Q: The target is a LysR-family regulatory helix-turn-helix protein from Sporolactobacillus.

Target sequence: MTIDQLETFLAVVNNKGFRHASRKLFLTQPTVTTRIQMLERELNATLFIRSRRHFSLSNQGAVLLPYAQTILLLYHQAKEELRNA

Starting antibody Fv, numbered sequentially along each chain: VH: EVQLQESGPSLVKPSQTLSLTCSVTGDLIANYVWSWIRKFPGNKLEYMGYIGDEWFIFYHPSLKSRISITRDTSKNQYYLQLNSVTTEDTATYYCARSSLKYWGQGTSVTVSS VL: DIVLTQSPATLSVTPGDSVSLSCRASQSIGDFLHWYQQKSHESPRLLIKYASRLLSGIPSRFSGSGSGTDFTLSINSVETEDFGMYFCQQGYLMPMTFGGGTKLEIK

Backbone model:
Amino acid sequence: MTIDQLETFLAVVNNKGFRHASRKLFLTQPTVTTRIQMLERELNATLFIRSRRHFSLSNQGAVLLPYAQTILLLYHQAKEELRNA
Amino acid sequence: EVQLQESGPSLVKPSQTLSLTCSVTGDLIANYVWSWIRKFPGNKLEYMGYIGDEWFIFYHPSLKSRISITRDTSKNQYYLQLNSVTTEDTATYYCARSSLKYWGQGTSVTVSS
Amino acid sequence: DIVLTQSPATLSVTPGDSVSLSCRASQSIGDFLHWYQQKSHESPRLLIKYASRLLSGIPSRFSGSGSGTDFTLSINSVETEDFGMYFCQQGYLMPMTFGGGTKLEIK
């Protein structure tokens, strides 16, 4: 599990889709898809429900979301403290 | 040292949008994650959300349908927009850096007809 | 959401007294508990982070202890500038939450 995978997960959630997330991250959509698939494989989870007309966070994605938000916030706070040390 | 200053209206009518600005000096907002917190009458504090950039955003679930946090790096400012306010949104609003070490002075907002 | 319960709601003391303020979390939060002071007409001031780490510039009469669910802020020999509100805050799981506060007031 990597910071890039968690950031990609949050970007997909916050932008409501893989395409919008790829634009915000300056990545290709296949790269975004691969990062999410690797994260899902490691966690043994399906994080999104995607159909023709609907895109949503799965129940397992909803469990992960607050942890991803916390881990990434702590990561940025750690970098900030190191910059000012 | 970093300094934060809230600005915006002190009175907003119900159903309208509350818009606040946090002006930051001493740091570049692009380098950090920034938060909004509010304090209700009766001393209850609520963490409203954060923004690092346009994809790194958190909103409190109870506010998710009404809240927007944005930034303008060229002005070194970030913003709170809270739609469809009620008297329950009456509070002192604070901006703060994500570590919650550096806070603005707070701005009192009353929602009343 | 993780609920933080602070007790007592109010402490009335004389300058020179030593006091302890309690914060209890509704689930284990490790040491991800932070303490703030807020005086009248001021913004919150971070005193202690990660349960026991005193921030630079905060007087050594302040100390923190605890882990898991039970946390304590101690003030040894309260000074007149210490009166005000004290809040705990958890940074373990979003959304961050605050306790209801303890008011430290002059007797």

A: All structures and binding effects here are computed predictions, not experimental findings.

Q: Heavy F56 rests against target L10, L72 and H76. Would heavy F56M change predicted binding?

A: Yes, it strengthens it, and the swap is kept. Methionine retains target L72 and H76 but leaves L10, while heavy Y32 gains target R83. A flexible chain may fit here more easily than a ring.

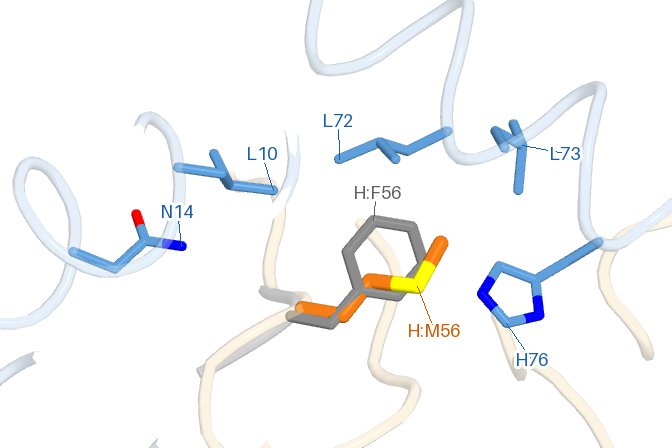
Heavy F56M beside target L10, L72 and H76, with the old side chain gray, the new one orange and target residues blue. These views use one predicted model apiece and draw its polar contacts as dashes; the text counts only contacts that most of the models share.

Q: Heavy F58 lies against target Q69. Claim: heavy F58A improves on the best design so far. Agree or disagree?

A: Agree, it is predicted to bind better, and it stays. Alanine still meets target Q69, so the ring's bulk seems unnecessary.

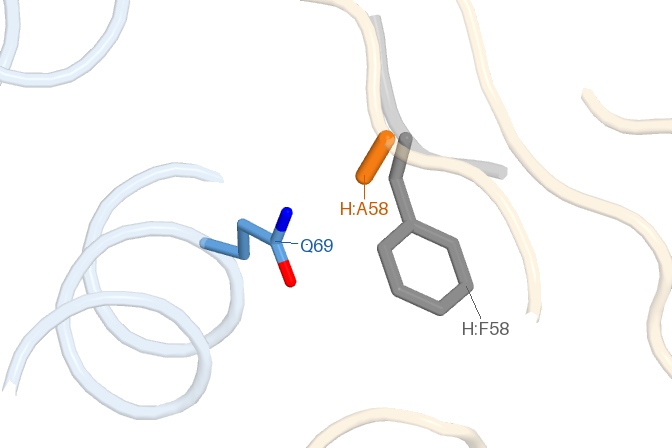
Heavy F58A beside target Q69.

Q: Heavy S99 hydrogen-bonds to target E80. If I introduce heavy S99Y, does predicted binding go down?

A: No, it holds about steady, and the swap is not kept. Tyrosine meets target Q77, but the E80 bond goes, as does heavy S98's backbone bond to target Q77. Gain and losses may cancel.

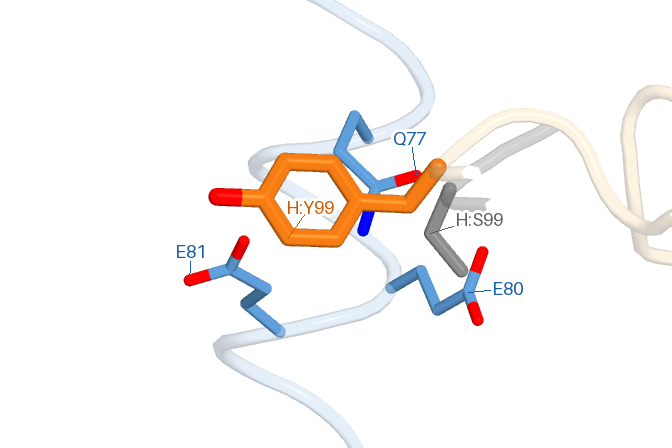
Heavy S99Y beside target Q77, E80 and E81.

Q: Light Y50 grazes target Q77 and E81. Would light Y50K bind any differently?

A: No, predicted binding is essentially unchanged, so tyrosine stays. Lysine finds no lasting contact, suggesting this position contributes little.

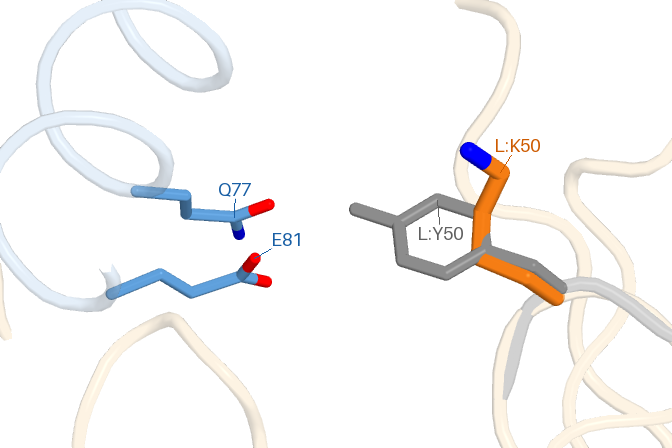
Light Y50K beside target Q77 and E81.

Q: Heavy Y50 bonds to target Q69's backbone and touches L73, heavy S99 bonds to target E80, and light Y50 skims target Q77 and E81. Claim: heavy Y50F, heavy S99A and light Y50F together help. Agree?

A: Disagree; this design is predicted to bind far worse and is dropped. It cannot be placed reliably on the target, so contacts offer no explanation. Losing the hydrogen-bonding hydroxyls is one possibility.

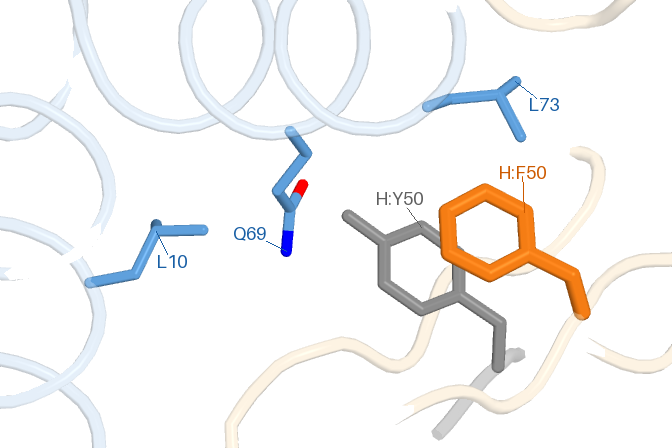
Heavy Y50F beside target L10, Q69 and L73.

Q: Heavy Y32 contacts target E80 and R83, heavy A58 meets target Q69, and heavy S98's backbone bonds to target Q77. With heavy Y32L, A58S and S98R, does binding drop?

A: Yes, sharply in the prediction, so none is kept. The modelled placement is too uncertain to interpret. Arginine may crowd a serine-sized space, but no swap is isolated.

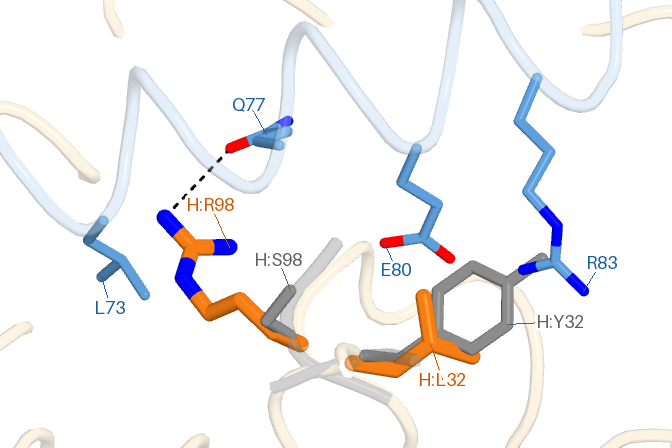
Heavy S98R and Y32L beside target L73, Q77, E80 and R83.

Q: Heavy W55 covers target E7, A11 and L25, with a backbone bond to N14. Heavy R97 salt-bridges target E80, which heavy Y32 touches along with target R83. Would heavy Y32W, W55K and R97K alter binding?

A: No, the prediction is about level, and they are set aside. Heavy W32 adds target K79. Heavy K55 salt-bridges target E7 but loses A11 and N14, while heavy K97 loses its bridge and nears the like-charged target R83. New polar contacts elsewhere with target E80 and R83 may offset the losses.

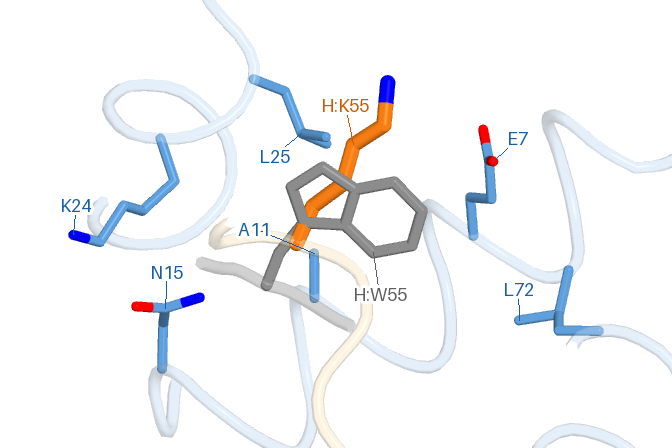
Heavy W55K beside target E7, A11, K24 and L25.

Q: Heavy Y50 holds target Q69 and L73, heavy A58 meets target Q69, and light Y92 brushes target T70. Claim: heavy Y50F, heavy A58S and light Y92D make a better binder. Agree?

A: Disagree; predicted binding is far worse, and the design is discarded. No dependable arrangement emerges to explain it. Both heavy swaps recur from earlier steep drops, making each suspect without proving either responsible.

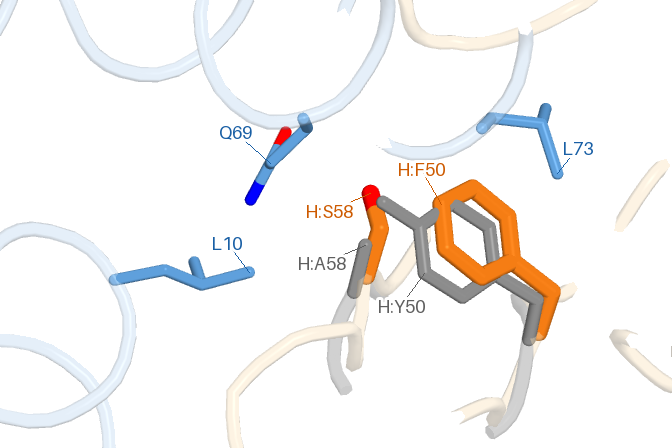
Heavy Y50F and A58S, laid onto the earlier design's pose, beside target L10, Q69 and L73.

Q: Heavy D53 has no stable contact, heavy R97 salt-bridges target E80, and heavy S99 hydrogen-bonds to it. If I introduce heavy D53E, R97N and S99Y, does binding fall?

A: No, it is predicted to rise, and all three carry forward. Heavy E53 and N97 make no regular contact, but heavy Y99 spreads across target Q77, E80 and E81. Heavy S98 and the heavy V33 backbone now bond to target E80. Since heavy S99Y alone is neutral, removing the arginine may give tyrosine room.

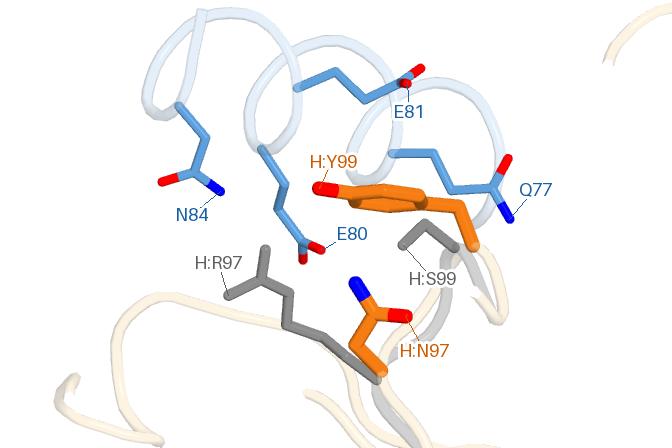
Heavy S99Y and R97N beside target Q77, E80, E81 and N84.

Q: Heavy M56 touches target L72 and H76, heavy Y99 covers target Q77, E80 and E81, and light F32 meets target L74. Would heavy M56Y, heavy Y99G and light F32N bind differently?

A: Yes, more weakly by prediction, so they are left out. Heavy Y56 reaches target L10 and bonds to H76 and the L72 backbone, but heavy G99 and light N32 only graze the target. Lost packing probably outweighs the added bonds.

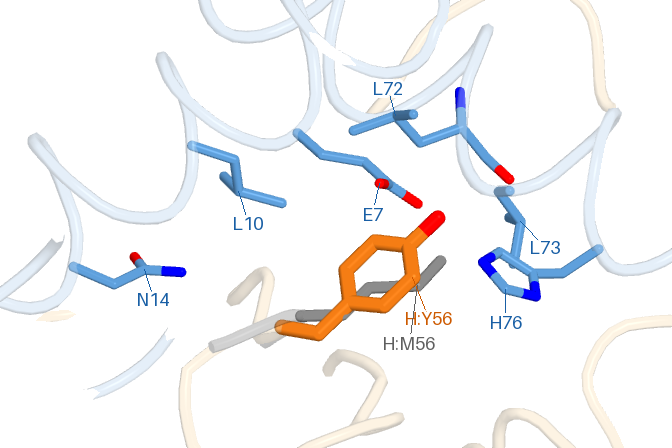
Heavy M56Y beside target L10, L72 and H76.

Q: Heavy N31's backbone bonds to target R83, heavy S98 bonds to target Q77 and E80, and light G91 skims target T70 and L74. Claim: heavy N31T, heavy S98D and light G91L improve binding. Agree?

A: Disagree; expected binding is far worse, and none stays. Light L91 packs against target L74, but heavy D98 puts negative charge beside target E80, which loses its bond to heavy V33. Heavy T31 hardly reaches target R83. Repulsion is a plausible cause, though not isolated.

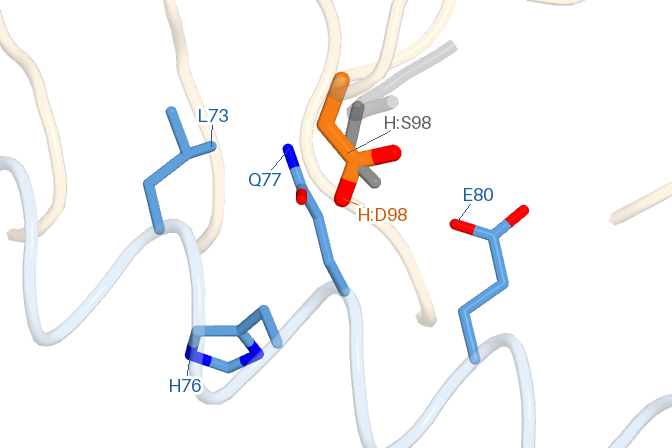
Heavy S98D beside target L73, Q77 and E80.

Q: Light F32 sits on target L74, light Y92 brushes target T70, and light M96 grazes target T70 and L73. With light F32Y, Y92N and M96L, does binding go down?

A: No, predicted binding goes up, making this the best design so far. Light Y32 and N92 keep similar contacts, while light L96 settles against target L73. That snugger hydrophobic fit may help, though the credit belongs to the set.

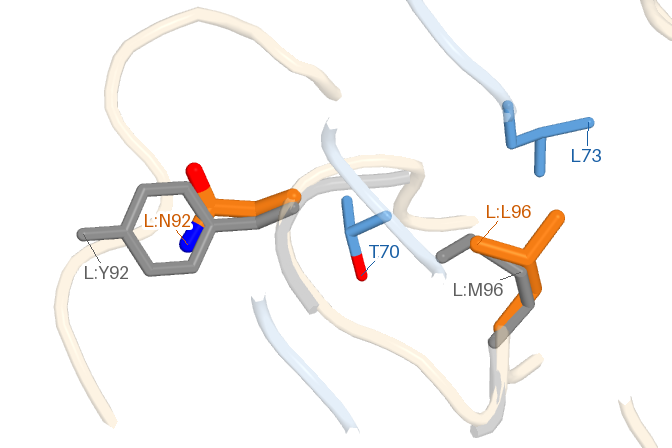
Light M96L and Y92N beside target T70 and L73.

Q: Heavy M56 meets target L72 and H76, light G30 has no lasting contact, and light M94 lies on target Q69 and T70. Would heavy M56F, light G30S and light M94S change binding?

A: Yes, modelled binding is far weaker, so they are dropped. Heavy F56 regains target L10, and light S30 stays unengaged. Light S94 bonds to target T70 and touches P66, but loses methionine's packing. That loss may compound the return of the less favored phenylalanine.

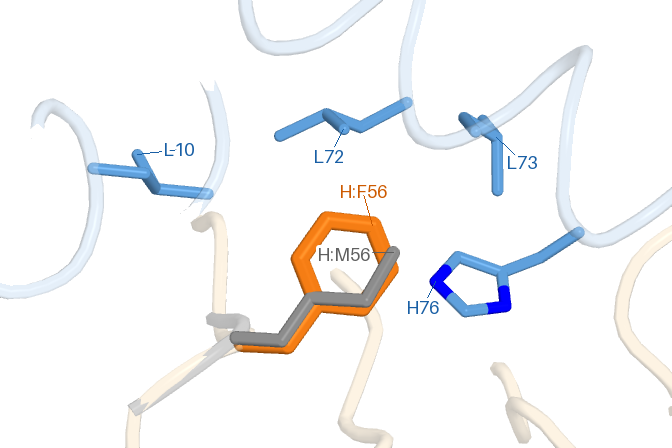
Heavy M56F beside target L10, L72 and H76.

Q: Heavy N31 skims target E80 and R83, light Y32 rests on target L74, and light L93 covers target P66 and Y67. Claim: heavy N31L, light Y32L and light L93N beat the best design so far. Agree?

A: Disagree; the design is predicted to bind worse and is not kept. All three new residues make only glancing contact. Loosened light-chain packing is the likely cost.

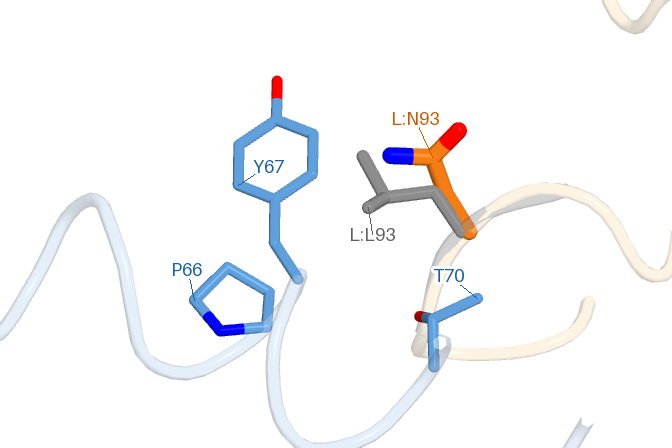
Light L93N beside target P66, Y67 and T70.

Q: Heavy Y99 covers target Q77, E80 and E81 and bonds to N84. Heavy K101 lacks a stable contact, and light M94 lies on target Q69 and T70. With heavy Y99N, heavy K101Y and light M94S, does binding drop?

A: Yes, predicted binding drops steeply, and none is kept. Heavy N99 retains only target Q77, heavy Y101 stays unengaged, and light S94 touches target P66 and Q69, bonding to Q69 and T70. New polar contacts apparently cannot replace two large packing side chains.

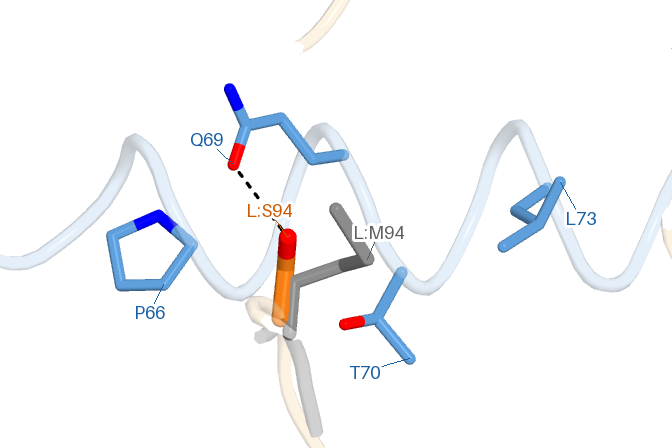
Light M94S beside target P66, Q69 and T70.

Q: Which design is best overall?

A: The one carrying heavy D53E, F56M, F58A, R97N and S99Y with light F32Y, Y92N and M96L. It is predicted to bind far better than the start, with a confidently modelled interface.

Its sequence: VH: EVQLQESGPSLVKPSQTLSLTCSVTGDLIANYVWSWIRKFPGNKLEYMGYIGEEWMIAYHPSLKSRISITRDTSKNQYYLQLNSVTTEDTATYYCANSYLKYWGQGTSVTVSS VL: DIVLTQSPATLSVTPGDSVSLSCRASQSIGDYLHWYQQKSHESPRLLIKYASRLLSGIPSRFSGSGSGTDFTLSINSVETEDFGMYFCQQGNLMPLTFGGGTKLEIK

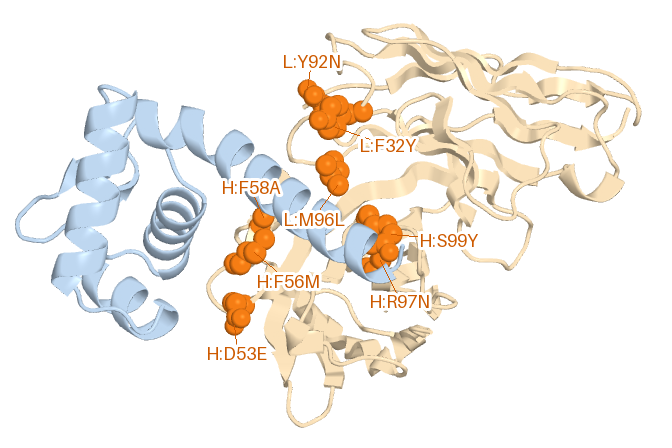
The whole final complex, target pale blue and binder pale orange, with side chains that differ from the start as orange spheres.

Q: What does this target want from a binder?

A: The predictions favor hydrophobic and aromatic packing along its helix: light L93 on target P66 and Y67, light M94 on target Q69 and T70, light L96 and heavy Y50 on target L73, and light Y32 on target L74. Heavy Y50 also bonds to target Q69's backbone, while heavy W55 covers target E7, A11, K24 and L25. Flexible heavy M56 and small heavy A58 are preferred to phenylalanines.

Around target E80, they favor small, neutral heavy S98 and aromatic heavy Y32 and Y99, the last accompanied by heavy N97 and E53.

The cautions come from combined swaps, so they are less certain: avoid charge at heavy 98, removing heavy Y50's hydroxyl, and trading packing side chains for small or polar ones at heavy 99 and light 32, 93 and 94.